Engineer: This site on a DUF7768 domain-containing protein mixes greasy side chains with charged ones, so a binder has to cover hydrocarbon without stranding polar groups away from water.

The target is: MESDLEKLVVIESPFKGEGYHETELNILYARACVHDSLTRGEYPYASHLFYTQDGILNDKDEKERSLGINAGISWGNLAKKTVVYQDRGISKGMEYGIKRAKEQGKEIEFRNLPNYDSFLQKAKEKVSGKDYEFKK

The starting minibinder is: SEEEEIEELARKGGSSADELLEFMRKFFKENFDLSEAYMELLDFQLETFKKILKKFNPEERRKFFNAFVEFMRNMMPLLRYIKKKREEKEKEKQ

In silico complex, binder last:
């Protein structure tokens, strides 16, 4: 009997961008990546919640970084695979997450969204005129 | 205290999935200065977890719970360090 736990994957994607507009696009991108992973039969979760470089930690503080790494270890061990969505580049936060995944012995897959250009066109329309659509 | 709530959730195990997800949301909101965008991503992820948890058998839910409980336990030293730094910075400015 196959375990559903083996379907767990960590999704690496960018979060913080240059200003509000790019951060909104990254949020929509993260949602699209989670959705794409779901359609492949995976059980995804976004790394931003557990390696919280963009919202919680001062990564220039070595002790905060060390404690944040320790906090993520047990959770990181649960998922055996990290999927890196690279359509928007690989940020410093993503590099940190990739390094963590390697240290934990995880499988790492680099991936692109199917139809990224279509996603981007729709996402830009939402951000420029309809900021309530990504759920405030 | 948050440590007591974490240990209560640990005793309940995977049958309290909704309680775990709500505790996580409350914990992040109350202890960190998070942007609205971050909180929206968190809410999206918690809804995704709710769907994922429905697919797990009881043993899988217990393992999932244990990983989250362990994560939350390990957040306590980080939170304490951050709070101590803020207190020291305030004393230096007085």
């Amino acid at each position: 009997m196959e375990s559903d736990l083996e379907k767990l994957v960590v999704i690496e994607s960018p979060f913080k961008g240059e200003g509000y507009h790019e951060t909104e696009l990254n949020i929509l991108y993260a949602r699209a990546c989670v959705h794409d992973s779901l359609t492949r039969g995976e059980y995804p979760y976004a790394s931003h919640l557990f390696y919280t470089q963009d919202g919680i930690l001062n990564d220039k503080d070595e002790k905060e970084r060390s404690l944040g790494i320790n906090a993520g270890i047990s959770w990181g061990n649960l998922a055996k695979k990290t999927v890196v969505y690279q359509d928007r580049g690989i940020s410093k936060g993503m590099e940190y997450g990739i390094k963590r995944a390697k240290e934990q012995g995880k499988e790492i897959e680099f991936r692109n969204l199917p139809n990224y250009d279509s996603f981007l066109q729709k996402a830009k329309e939402k951000v420029s005129g309809k900021d309530y659509e990504f759920k405030k | 205290s948050e440590e007591e709530e974490i240990e209560e959730l640990a005793r309940k195990g995977g049958s309290s999935a909704d309680e775990l997800l709500e505790f996580m949301r409350k914990f992040f909101k109350e202890n960190f200065d998070l942007s609205e965008a971050y909180m929206e991503l968190l809410d999206f992820q918690l809804e995704t977890f709710k769907k994922i948890l429905k697919k797990f058998n009881p043993e899988e839910r217990r393992k999932f719970f244990n990983a989250f409980v362990e994560f939350m336990r390990n957040m306590m030293p980080l939170l304490r360090y951050i709070k101590k730094k803020r207190e020291e910075k305030e004393k230096e400015k007085q």

What kind of evidence do we have?

Analyst: Every structure and outcome is a computed prediction about the interface, with nothing measured. The binder starts out docked mainly through its third and fourth helices.

Engineer: What happens with E36Y+T48F+N74P in the binder?

Analyst: That design ranks lower than the start. Y36 finds target K130 and F134, and F48 extends from target L38 to Y43 and P44, but binder K55 and E70 lose contacts. Proline lacks the backbone NH that a helix uses, so P74 may disturb helix 4.

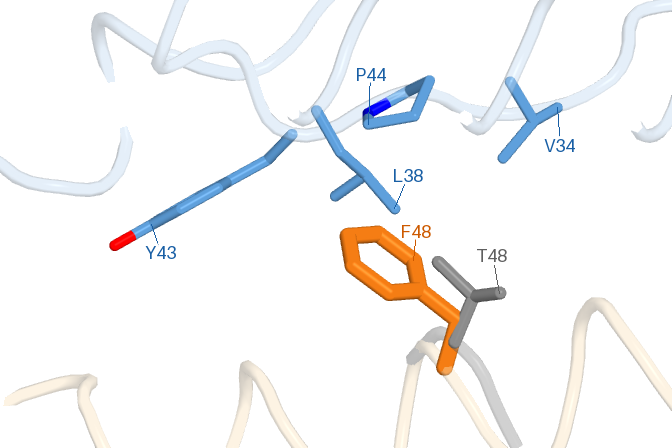
Binder T48F beside target L38, Y43 and P44, with the old side chain gray, the new one orange and target residues blue. Each close-up shows one of several predicted models, with close polar atoms joined by dashes; the text goes by what most predictions agree on, which may be fewer bonds.

Engineer: And T48V+K51R+K63I, again from the start?

Analyst: The modelled interaction gets stronger, making this the working design. The contacts hardly explain it: V48 still meets target L38, R51 only grazes that residue, and I63 still meets target L5. Less polar side chains may suit those two leucines, though no replacement is isolated.

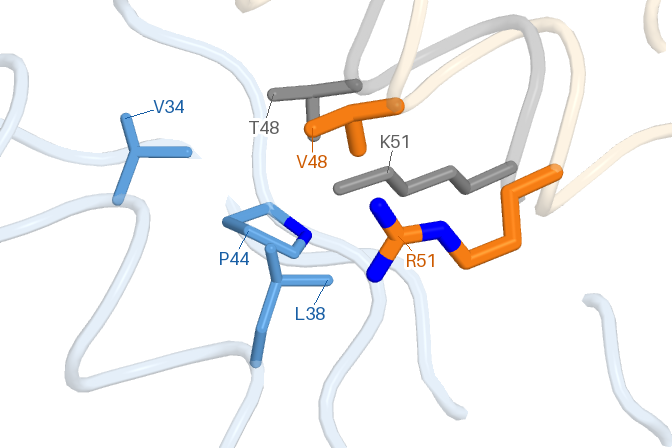
Binder T48V and K51R near target V34, L38 and P44.

Engineer: What does L34P+Y81F+I82R do to it?

Analyst: It is less likely to bind, by the model. P34 leaves target I56. F81 lacks the hydroxyl that bonded to target D61, and its packing against target D61, K63, E64 and L67 goes too. R82 trades target E64 for a hydrogen bond to the G55 backbone, apparently too little compensation.

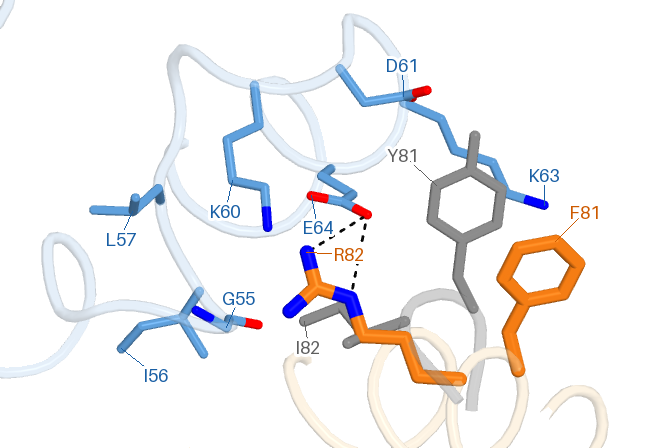
Binder Y81F and I82R with target G55, D61, K63 and E64.

Engineer: How about M24N+V48W+F71W?

Analyst: It ranks worse. Polar N24 drops target F50, W48 still reaches only target L38, and W71 keeps target F50 and W75 but loses A71. The larger rings find no new partners, which suggests that extra bulk fits poorly.

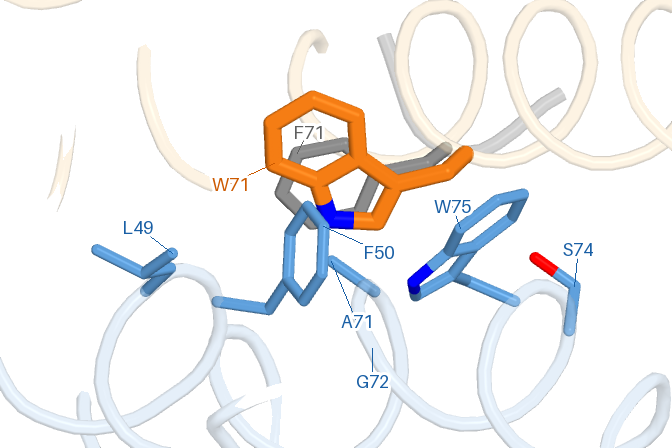
Binder F71W among target F50, A71 and W75.

Engineer: Where does F28R+L41N+E60Q land?

Analyst: Far lower. R28 gains a hydrogen bond to the backbone of target L49, but N41 loses target A30 and R31, putting an amide in a largely greasy spot. Q60 removes a negative charge near target D4, yet forfeits hydrogen bonds to target S3 and the D4 backbone. Either loss could matter.

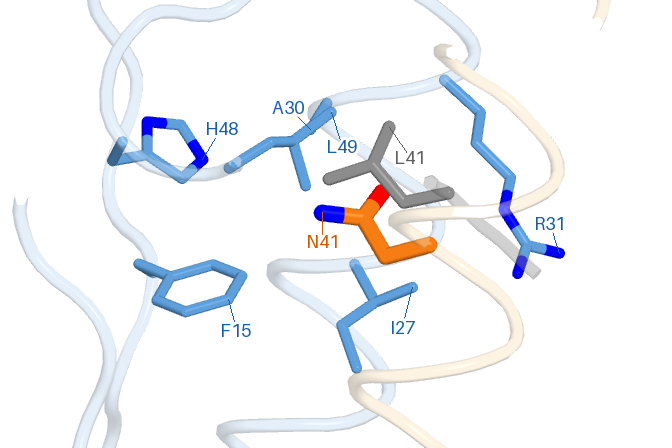
Binder L41N with target I27, A30, R31 and L49.

Engineer: What about A37S+L41F+R51Q?

Analyst: The ranking is about level, so the working design stays. S37 adds a hydrogen bond to target E24, and F41 keeps the leucine's partners while adding target V34, A46 and H48. Q51 has no lasting contact, and binder E40 loses its salt bridge to target K126. Gains and losses may cancel.

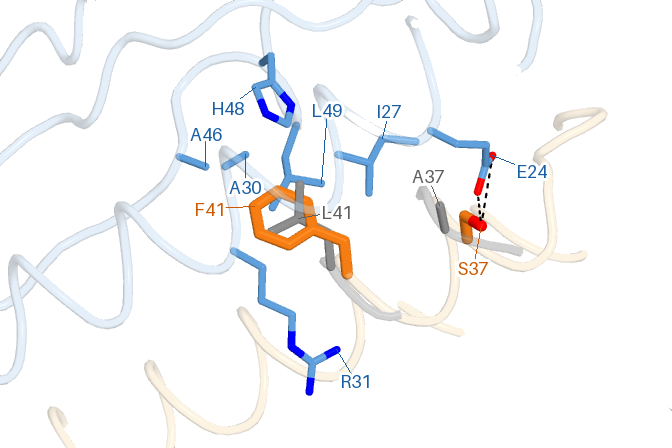
Binder L41F and A37S near target E24, I27, A46 and H48.

Engineer: How does F32Y+L42A+L78P fare?

Analyst: The modelled interaction gets weaker. Y32 adds target Q53 to I56, but little A42 scarcely reaches target L49. P78 keeps target L67 while losing L57 and E64, and it may also bend helix 4.

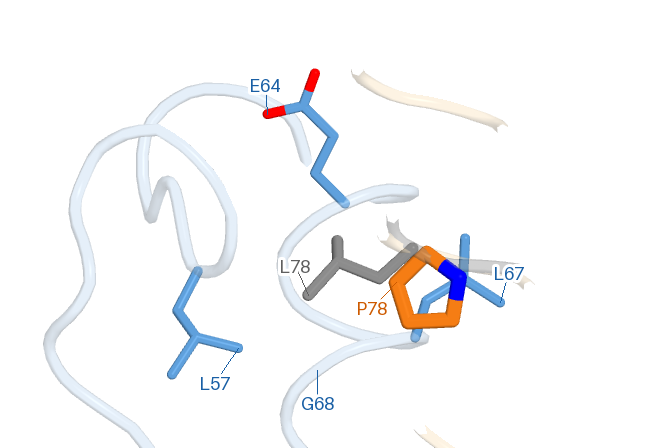
Binder L78P beside target L57, E64 and L67.

Engineer: And L42M+F64M+N74H?

Analyst: It is predicted to be harmless but no advance, so it isn't kept. M42 adds target F50 to L49, and H74 adds target N70 to A71. M64 gives up target W75 and just brushes target L78, so that aromatic contact seems dispensable here.

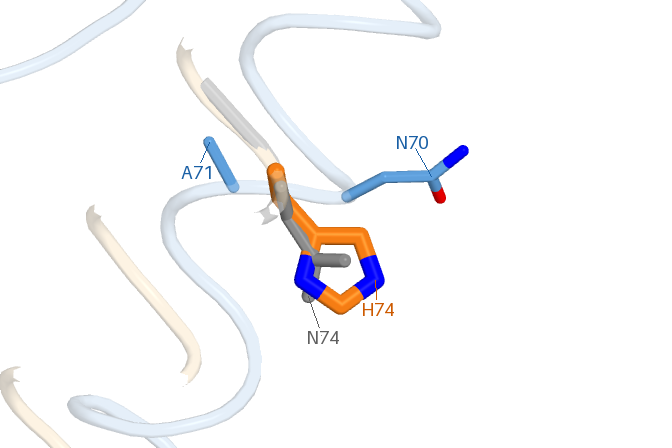
Binder N74H next to target N70 and A71.

Engineer: What comes of Y38V+Q45L+N74L?

Analyst: It is much less likely to bind, by the model. V38 holds target F15 but loses L49 and I56, while L74 stays on target A71. Binder Q45 hydrogen-bonds to the backbone of target P44 and A46, which leucine's side chain cannot do. Leaving those backbone groups unpaired is plausibly costly, though the smaller V38 could share the blame.

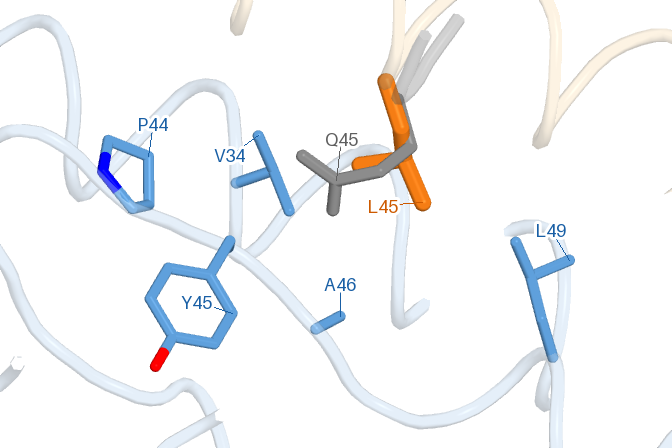
Binder Q45L against target P44, Y45 and A46.

Engineer: What of L42I+Y81F+K85M?

Analyst: That ranks lower. I42 keeps target L49, but F81 loses the hydrogen bond to target D61 and packs only against target E64. Uncharged M85 loses the salt bridges to both. This acidic patch appears to prefer hydrogen-bond donors and positive charge.

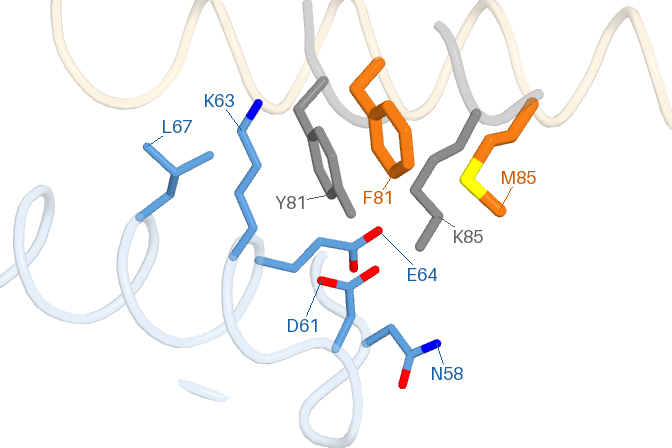
Binder Y81F and K85M near target D61, K63, E64 and L67.

Engineer: How does the model treat L41P+F44L+I52S?

Analyst: As very harmful. P41 loses target A30 and R31, L44 keeps target V34 but loses R31 and H35, and S52 offers target Y43 less hydrocarbon. Binder S35, A37 and Y38 also lose contacts, consistent with proline distorting helix 3.

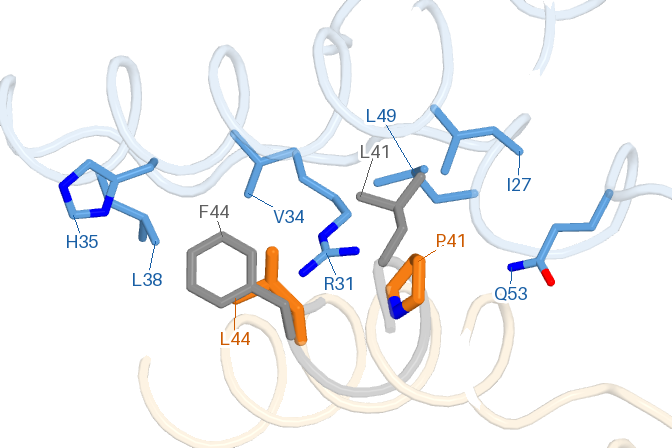
Binder L41P and F44L with target I27, R31, V34 and H35.

Engineer: And E40L+L78Y+Y81L?

Analyst: The design ranks worse. L40 cannot keep the salt bridges to target K126 and K130. Y78 gains hydrogen bonds to the backbone of target D54 and G55 but leaves L57. L81 retains only target E64, so once again a design without the tyrosine's bond to target D61 falls behind.

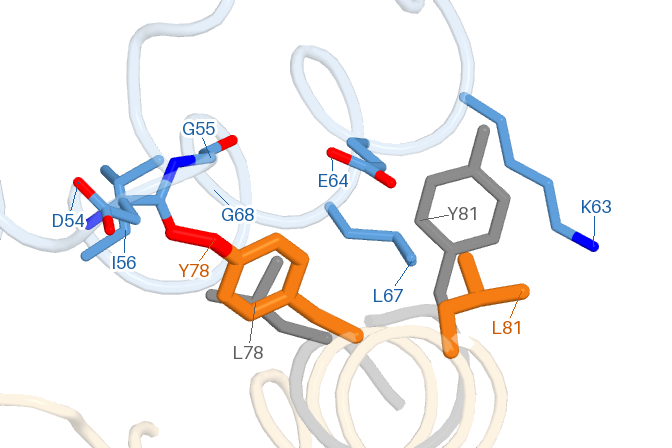
Binder L78Y and Y81L near target D54, G55, E64 and L67.

Engineer: What does E36Q+F49I+F56Y give?

Analyst: A much weaker modelled interaction. Q36 loses only glancing contacts, and Y56 keeps target D4, L5 and Y43. The likeliest cause is I49, which loses target Y45, F50 and W75. A short, branched side chain probably cannot span that aromatic cluster as phenylalanine does.

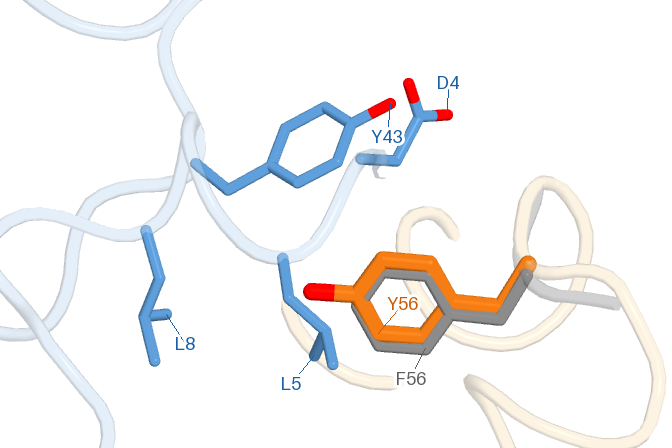
Binder F56Y beside target D4, L5 and Y43.

Engineer: How about E60Y+F64P+K85R?

Analyst: It ranks far worse, and no reliable docked arrangement emerges, so its contacts are unknown. Tyrosine might upset binder E60's hydrogen bonds to target S3 and D4, and proline might break helix 4. R85 keeps the positive charge but cannot be judged separately.

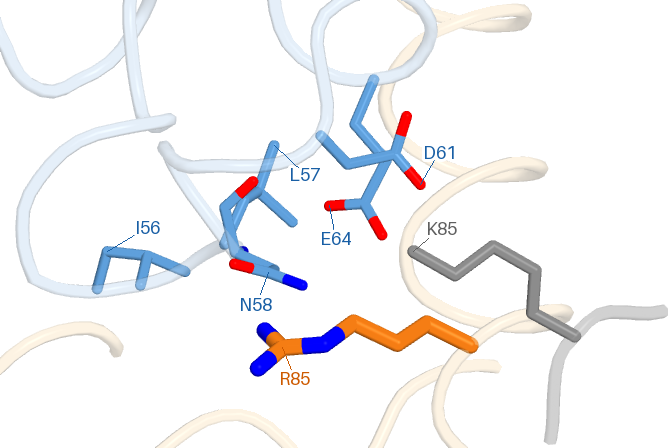
Binder K85R near target D61 and E64, with the variant superimposed on the earlier design's pose.

Engineer: What happens with Y38F+F44L+F68L?

Analyst: It is more likely to bind, by the model, and becomes the working design. F38 keeps target F15 and L49 and exchanges I56 for I27, greasy company that may suit a ring without a hydroxyl. L44 holds target R31, V34 and H35, and L68 holds target W75. Binder V48 and F56 gain contacts while M24, L42 and F49 lose some, so credit cannot be assigned. F44L's earlier poor showing probably reflects its companions.

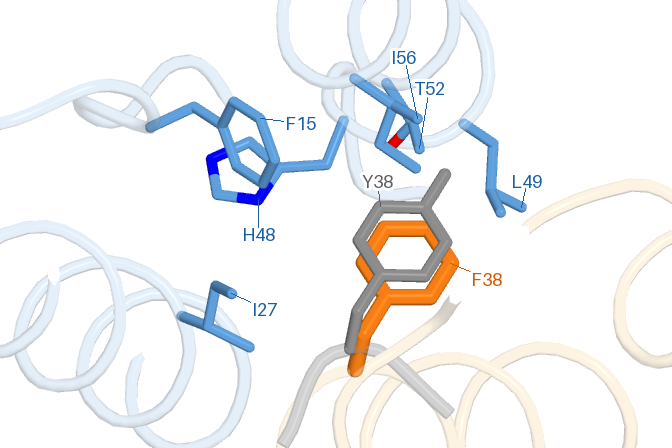
Binder Y38F among target F15, I27, L49 and I56.

Engineer: And A37L+F38M+N74Q on top of that?

Analyst: The modelled interaction is about unchanged, so these replacements are left out. L37 adds target E24 and L28 to I27, M38 keeps the phenylalanine's partners, and Q74 stays on target A71. Binder S35 loses its hydrogen bond to target E24, perhaps offsetting the added packing.

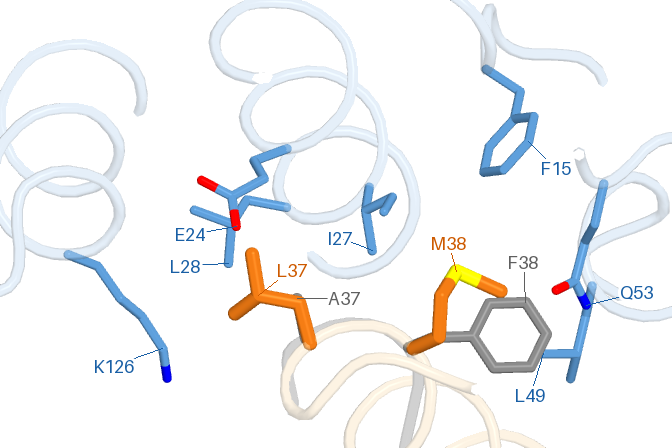
Binder F38M and A37L near target F15, E24, I27, L28 and L49.

Engineer: Which design comes out best overall?

Analyst: The one carrying T48V+K51R+K63I and Y38F+F44L+F68L. It ranks higher than the start, with a confidently predicted interface.

Its sequence is: SEEEEIEELARKGGSSADELLEFMRKFFKENFDLSEAFMELLDLQLEVFKRILKKFNPEERRIFFNALVEFMRNMMPLLRYIKKKREEKEKEKQ

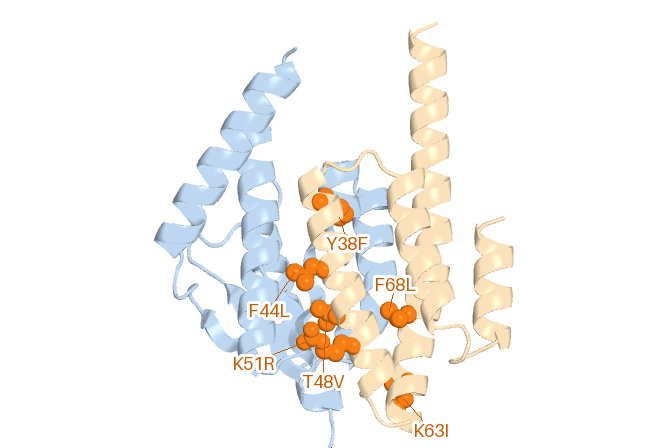
The whole final complex, with the target pale blue, the binder pale orange and side chains that differ from the start as orange spheres.

Engineer: So what does this target want from a binder?

Analyst: The predictions favor a hydrophobic face with specific polar anchors, though replacements came in groups and single-position preferences are inferred. On binder helix 3, that means phenylalanine or methionine at 38 and leucine or phenylalanine at 41, covering target I27 and L49. Leucine serves at 44, compact valine at 48, and phenylalanine at 49 against target Y45 and W75. On helix 4, they favor F71 for target F50 and A71, and L78 for target L57 and L67.

The favored polar anchors are binder Q45 for the backbone of target P44 and A46, E40 for target K126, E60 for target S3 and D4, and Y81 with K85 for target D61 and E64. The predictions argue against stripping those polar groups, putting proline in the contacting helices, placing large rings at 48, or shrinking 38, 41 or 49.